How does an antibody grip a surface where charged side chains sit right beside greasy ones? This site, on a bacterial DUF1937 domain-containing protein, mixes glutamates and basic residues with aromatic rings. Covering a charge strips away its water, and a binder has to repay that cost.

The target sequence: MESITLGGVTVVMANRTYVYVAGPYMGQKRLHDFRDYEEIDRNISRAREAAAFLANSNVPYFCPHLNSAHFEVITPNVKPEYWYQMDIELLKPASAILLLGGWEDSKGTLKEIEVARELHIPVFYPEERDELVEWWKEGFF

The starting antibody Fv: VH: EVQLVESGGVLVKPGGSLKLSCAASGFIFGNFRMSWVRQTPEKRLEWVATIKSDGSKKYYTDDVKGRFTVSRDNARNNLFLQMSHLRSEDTGIYYCSRDTIATGFLFWGRGTTLTVSS VL: DIQMTQSPTSLSVSVGETVTITCRISENAYDRLAWYQQKEGKSPQLLVYAIDYLEDGVPSRFSGSGSGTQYSLKINSLQSEDFGNYYCQHHKGYLVTFGGGTKVEIK

Here is the predicted structure of the unmutated complex.
């Protein structure tokens, strides 16, 4: 944690990086043996709304849904493990994780939560996004 | 260092009114939500109220809604609790605390004692 | 309303013993569970947050555990400075609930 002096006032700064946005990506429908691209697009849209909220609040974020949105269609030979491993490496330096609705039923998101807890990265539940923004401001004290 | 100093606790008759104060120093007060927590004579801890850093929203335990008002003066680094219609069960030590959702109540004042008795 | 039940209400123990305090909550607390220590004449102090994250400066003999509706604070090899009152605390948004407390005293 660093301190700096601004106008004769010493301010202690937490080392904040960004908020990692996590939530369901693949469809949850069990009636078909193939992907539901409408549900994927709805999940991306929910992630975009959360990312926009963070951006409007001046909170830096990384959102995997937006980084690789619909890439499963244009990278058909890339295995799911590639995306998971890349996303985990981007989670590790994050200052917090913000969960999206439906997170309880997402195996990928549950694994991200396990990693976050192992690294003591704070977890914010979907209903807590206003509190997350307040917490972010508390990094300057 | 973070310092929180409560004041204003006295003996008050039931039905009375009182305003508690908390002077904060050692941090950027306007960046933090602040809370009041009280401790009963039986040593139970009870959350009373929380106010957002900018004062825009206030939250109360059900027990005190309509009787207590939390407020803050960010220019002077003060937190307040205005209490009215006091009851004997409001007796206790009132703590000012800086809390955060990620860690909880990390910093506490020394407390100020309110006694509500005939 | 969220109900929190903390047990036992009191403990009489000797230095070196292992102590476990339990907190039961009427709904899933997820990781919004913290533990506080209060020594006689002092304000409460945070020991553990997010179930099992030790606050800076807290000795490693303290540990938290639990999930769902049941959580525990464990003190391995209790020291003389560990006597006092212990409280669990849960929050849901801005709503905060404390357990009833556990007094740990010298036998």
């Amino acid at each position: 944690m660093e301190s700096i002096t601004l106008g004769g006032v010493t301010v202690v700064m937490a080392n904040r990086t960004y908020v990692y946005v996590a939530g369901p990506y693949m469809g949850q429908k069990r009636l078909h043996d193939f992907r539901d691209y409408e549900e994927i697009d709805r999940n991306i849209s929910r992630a975009r709304e959360a990312a926009a909220f963070l951006a409007n609040s001046n909170v830096p974020y990384f959102c995997p849904h937006l980084n690789s949105a619909h890439f499963e269609v244009i990278t058909p030979n890339v295995k799911p493990e590639y995306w998971y491993q890349m996303d985990i490496e981007l989670l590790k330096p994050a200052s917090a994780i913000l969960l999206l609705g439906g997170w309880e039923d997402s195996k990928g998101t549950l694994k991200e939560i396990e990693v976050a807890r192992e690294l003591h990265i704070p977890v914010f539940y979907p209903e807590e996004r206003d509190e997350l923004v307040e917490w972010w401001k508390e990094g300057f004290f | 260092e973070v310092q929180l100093v409560e004041s204003g606790g006295v003996l008050v008759k039931p039905g009375g009114s009182l305003k508690l104060s908390c002077a904060a120093s050692g941090f950027i007060f306007g960046n933090f939500r602040m809370s009041w927590v009280r401790q009963t004579p039986e040593k139970r801890l009870e959350w009373v109220a929380t106010i957002k850093s900018d004062g825009s929203k206030k939250y109360y335990t059900d027990d005190v809604k309509g009787r207590f008002t939390v407020s803050r003066d960010n220019a002077r680094n003060n937190l307040f609790l205005q209490m009215s219609h006091l009851r004997s069960e409001d007796t206790g030590i009132y703590y000012c605390s800086r809390d955060t959702i990620a860690t909880g109540f990390l910093f506490w004042g020394r407390g100020t004692t309110l006694t509500v008795s005939s | 309303d969220i109900q929190m039940t903390q047990s036992p209400t009191s403990l009489s123990v000797s230095v070196g013993e292992t102590v476990t305090i339990t907190c039961r909550i009427s709904e899933n607390a997820y990781d919004r569970l913290a533990w506080y220590q209060q020594k006689e004449g002092k304000s409460p102090q945070l020991l553990v947050y997010a179930i099992d994250y030790l606050e800076d400066g807290v000795p490693s003999r303290f540990s938290g555990s639990g999930s769902g509706t049941q959580y525990s604070l464990k003190i391995n090899s209790l020291q003389s400075e560990d006597f006092g009152n212990y409280y669990c605390q849960h929050h849901k948004g801005y709503l905060v609930t404390f357990g009833g407390g556990t007094k740990v005293e010298i036998k």

Binder residues carry H: or L: for the heavy or light chain, numbered sequentially along each, and target residues have no prefix. Every structure and binding outcome here comes from a prediction model, and none is measured. Each round applies script-chosen swaps to the running best and is compared with it.

Round 1 makes H:F105Q in CDR-H3 and L:G93R in CDR-L3. The variant is predicted to bind the target better. The glycine only grazes E131, whereas arginine lies against it and forms a salt bridge. H:105 has no stable contact either way, so the new charge pair is the likelier cause. Both swaps carry forward.

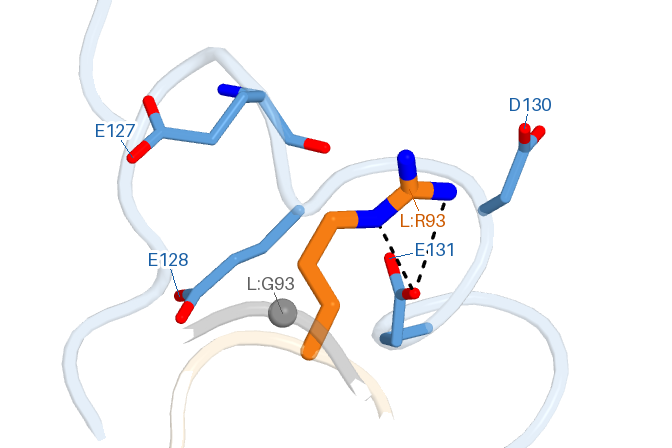
L:G93R near E128 and E131, with the old side chain in gray, the new in orange and target residues in blue. The close-ups each come from a single predicted structure, whose polar contacts are dashed; the text counts only contacts that most of the models share.

Round 2 tries L:R32H in CDR-L1 with L:D52S and L:Y53H in CDR-L2. The predicted effect is strongly affinity-reducing. In the running best, L:R32 hydrogen-bonds to the V123 backbone, rests on Y125 and pairs with E128. L:D52 pairs with R117, while L:Y53 bonds to that residue's backbone and leans on R117 and H120. The variant cannot be placed reliably, perhaps because so much changes at once.

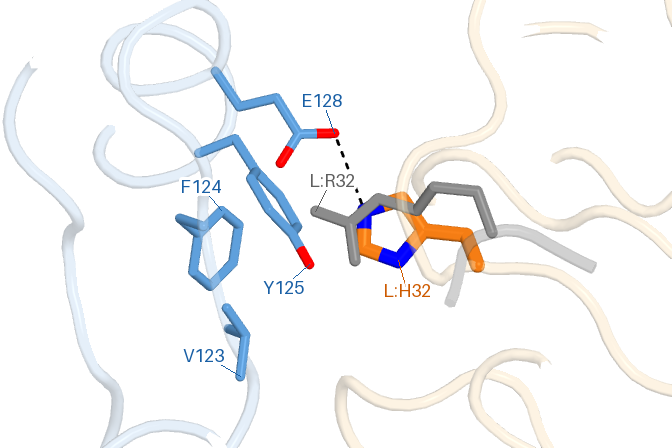
L:R32H beside V123, Y125 and E128.

Round 3 combines H:I101K in CDR-H3, L:Y30I in CDR-L1 and L:Y94H in CDR-L3. With these, modelled binding appears greatly diminished. H:I101 normally nestles against E131, E134 and W135, L:Y30 covers W103 and Y125, and L:Y94 has no lasting contact. Lysine might seem a match for those glutamates, but burying it beside tryptophan could be costly. With no trustworthy pose, that remains a guess.

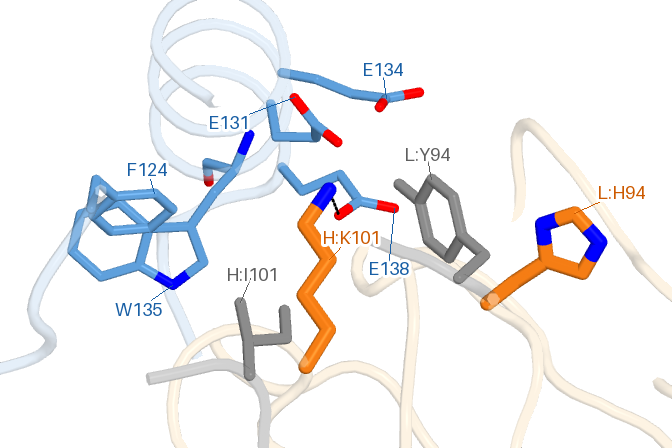
H:I101K and L:Y94H with E131, E134 and W135.

Round 4 makes H:I28N and H:F32R, both in CDR-H1. According to the prediction, the binder becomes better at holding the target. Asparagine gives up isoleucine's packing on V11 and F141 and just brushes F140. Arginine lies along E138 as phenylalanine does, but adds a salt bridge, which plausibly outweighs the loss. Both swaps join the running best.

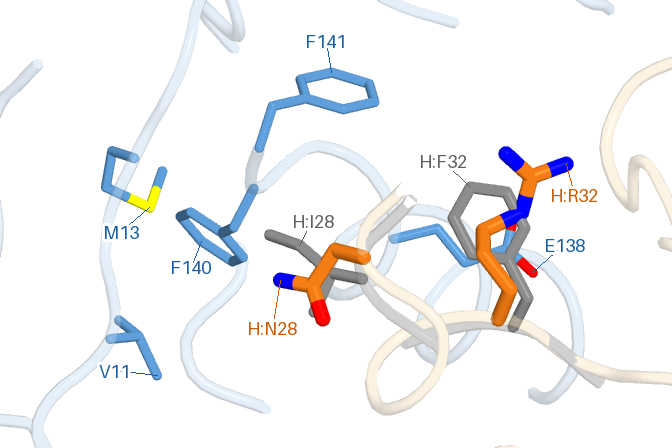
H:I28N and H:F32R with V11, E138, F140 and F141.

Round 5 brings H:K57G in CDR-H2, H:T100N in CDR-H3 and L:A29S in CDR-L1. The binder is expected to bind much as before. None of these positions holds the target steadily, before or after. L:Y94 picks up a hydrogen bond to E134 without evident benefit, and the running best stands.

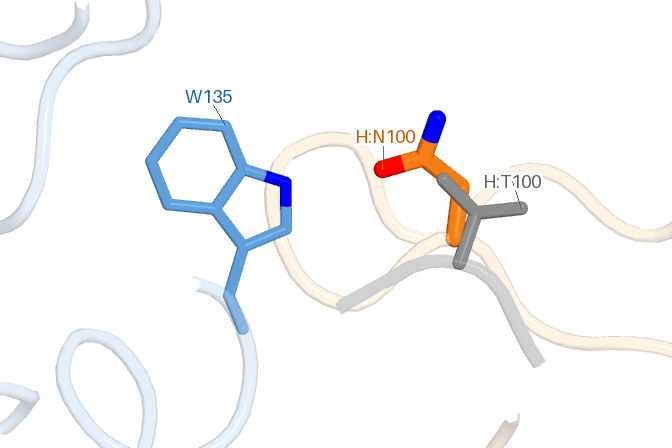
H:T100N near W135.

Round 6 tries L:D31G and L:R32S in CDR-L1 with L:A50G in CDR-L2. This variant is predicted to bind far worse. L:D31 loses its salt bridge to R117 and its hydrogen bond to Y125, and serine keeps none of L:R32's contacts. The backbone bond from L:50 to R117 survives, which points to the shortened CDR-L1 side chains as the trouble.

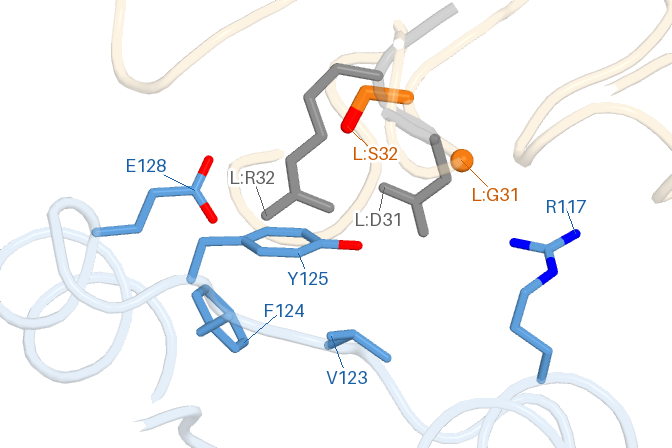
L:R32S and L:D31G with R117, V123, Y125 and E128.

Round 7 pairs L:D31E with L:D52R. The computed verdict is affinity-reducing. Glutamate still pairs with R117 but drops the bond to Y125. Arginine at L:52 forfeits aspartate's salt bridge and probably brings unwelcome positive charge near R117. The holds of L:A50 and L:Y53 on R117 also slip.

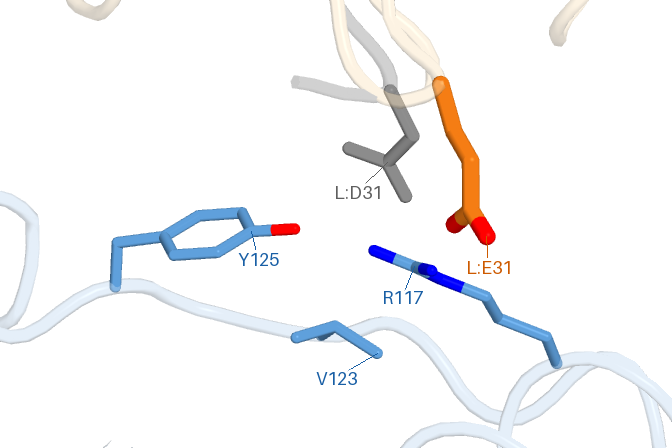
L:D31E with R117, V123 and Y125.

Round 8 makes L:R32E and L:R93V. In their presence, predicted binding looks sharply diminished. Glutamate still rests on Y125, but loses the V123 bond and sets a negative charge beside E128. Valine touches E131 without arginine's salt bridge. Packing alone seems insufficient along this acidic stretch.

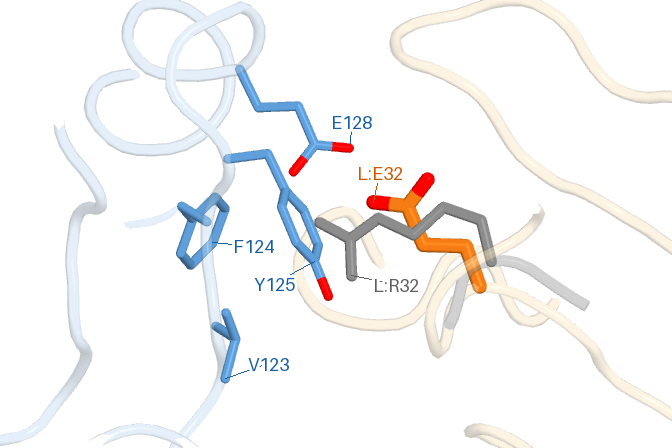
L:R32E with V123, Y125 and E128.

Round 9 combines H:D99F and H:T100N in CDR-H3 with L:H91G in CDR-L3. The prediction has the binder holding the target better. H:D99 only skims E138, and none of the new residues makes steady contact. Instead, neighboring L:K92 now lies against Y125 and E128 and pairs with E127. Glycine may let that loop resettle, and removing an acid near E138 may help, but neither idea is tested alone. All three swaps carry forward.

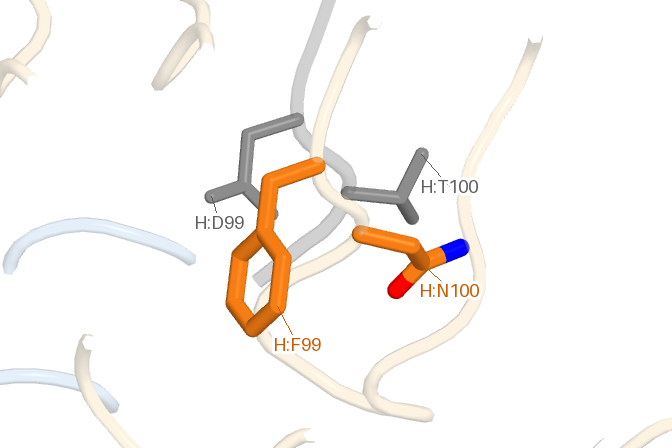
H:D99F and H:T100N, with no target residue close enough to draw.

Round 10 tries L:D31F with the CDR-L2 swaps L:A50L and L:I51L. The binder is expected to bind more loosely. Phenylalanine leans on R117 but cannot replace aspartate's salt bridge. L:50 keeps its backbone bond and L:51 remains marginal, so the missing charge is the main suspect, despite new heavy-chain contacts.

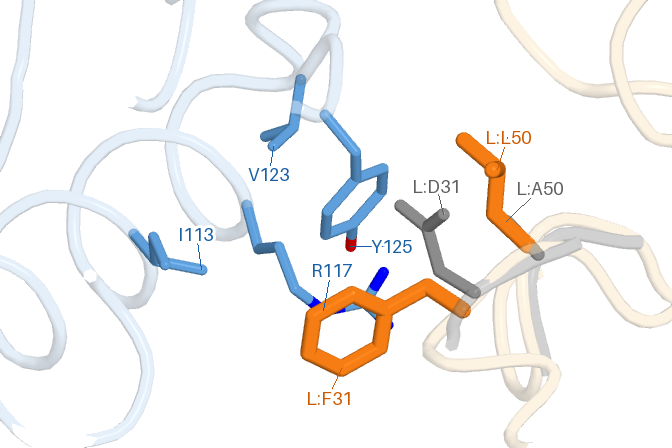
L:D31F and L:A50L with I113, R117 and Y125.

Round 11 puts tyrosine in three places: H:R32Y, L:D31Y and L:I51Y. The variant is modelled as binding far worse. H:Y32 stays against E138 and bonds to the G139 backbone, but the salt bridge goes. Both light-chain tyrosines press on R117, which loses its pairing with L:D31. Rings again seem a poor substitute for that acid.

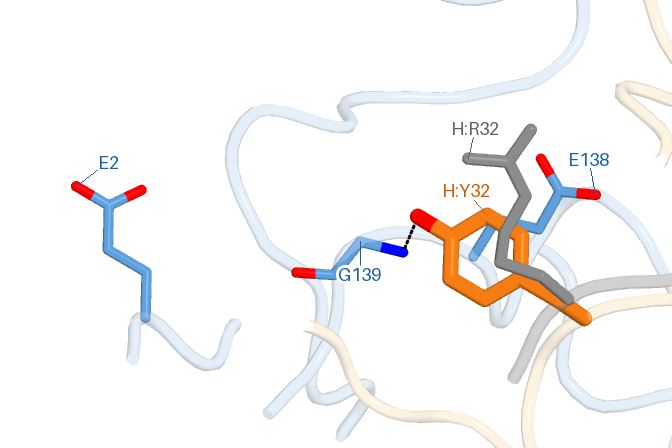
H:R32Y with E138 and G139.

Round 12 pairs L:R32H with L:Y53E. The predicted effect is heavily affinity-reducing. Histidine, shorter and mostly neutral, keeps none of arginine's contacts. Glutamate touches and hydrogen-bonds to H120 but lets go of R117. The pose shifts, and L:A50 and L:D52 lose their bonds to R117 too.

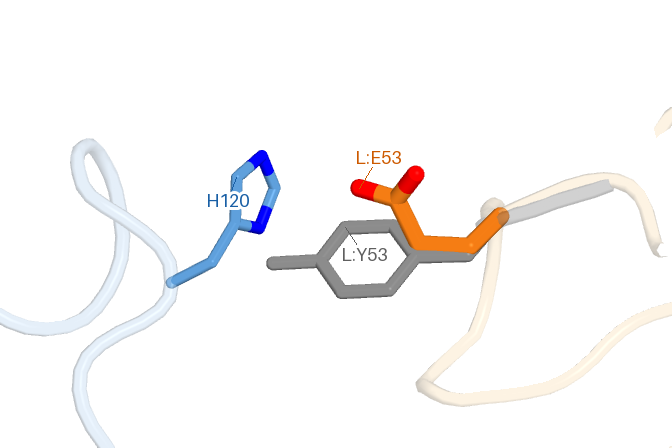
L:Y53E near H120, with the old binder overlaid on the new pose.

Round 13 makes H:R32Y, H:I101L and L:Y53F. Modelled binding appears essentially unaffected. Leucine covers the same patch as isoleucine, and phenylalanine keeps the packing on R117 and H120 without the hydrogen bond. H:Y32 loses the E138 salt bridge, perhaps offset by H:R33 pairing with E131. This suggests the light-chain swaps drive round 11's drop. The running best stands.

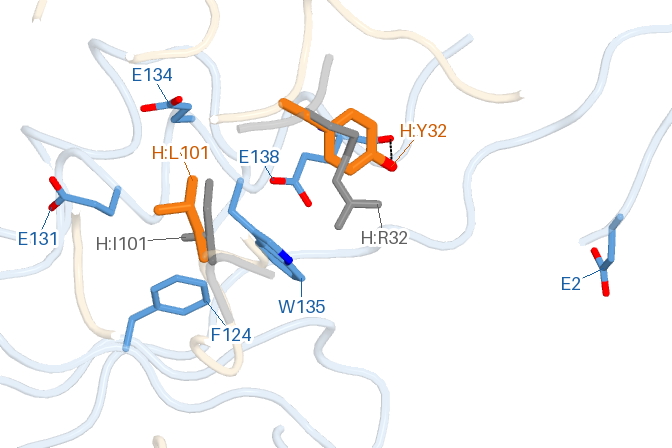
H:I101L and H:R32Y with E131, E134, W135 and E138.

Round 14 combines H:S53Q in CDR-H2, H:R98L in CDR-H3 and L:R32I. According to the prediction, the binder becomes much worse at holding the target. Glutamine reaches E134 better than serine, and H:98 has no stable contact either way. Isoleucine merely grazes E128 and abandons V123 and Y125, the likeliest source of the damage.

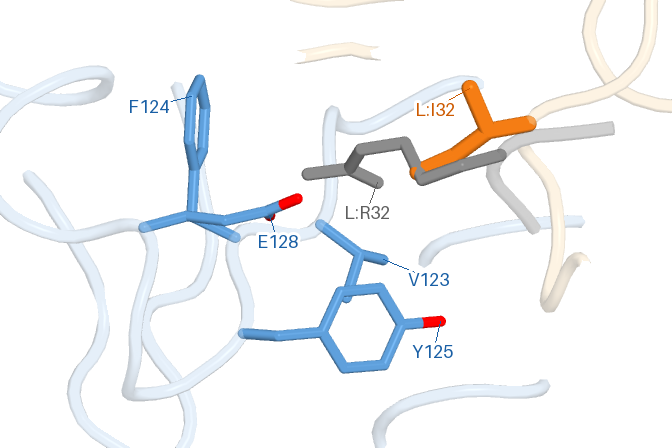
L:R32I with V123, Y125 and E128.

The overall best is the round 9 design, carrying H:I28N, H:F32R, H:D99F, H:T100N, H:F105Q, L:H91G and L:G93R. It is predicted to bind far better than the start, with a confidently modelled interface.

Its sequence: VH: EVQLVESGGVLVKPGGSLKLSCAASGFNFGNRRMSWVRQTPEKRLEWVATIKSDGSKKYYTDDVKGRFTVSRDNARNNLFLQMSHLRSEDTGIYYCSRFNIATGQLFWGRGTTLTVSS VL: DIQMTQSPTSLSVSVGETVTITCRISENAYDRLAWYQQKEGKSPQLLVYAIDYLEDGVPSRFSGSGSGTQYSLKINSLQSEDFGNYYCQHGKRYLVTFGGGTKVEIK

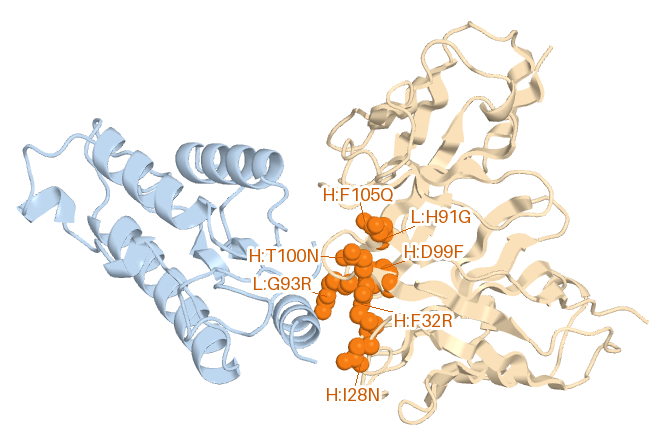
The final complex, with the target in pale blue, the binder in pale orange and side chains changed from the start as orange spheres.

The predictions favor a binder that meets the target's glutamates with long, positive side chains. The clearest case is L:R32, which spans V123, Y125 and E128: every variant replacing it fares far worse, though it is never swapped alone. L:K92 and L:R93 extend that pattern across E127, E128 and E131. H:R33 pairs with E134 and H:R32 with E138, though the latter seems negotiable.

R117 calls for the opposite charge, supplied by aspartates at L:31 and L:52. Between the charges, the predictions favor nonpolar packing: isoleucine or leucine at H:101 against W135, H:A102 against P122, F124 and W135, L:Y30 over W103 and Y125, and an aromatic ring at L:53 against R117 and H120. They disfavor an acid facing E128, a base facing R117, and trading the light chain's charge pairs for bulk alone.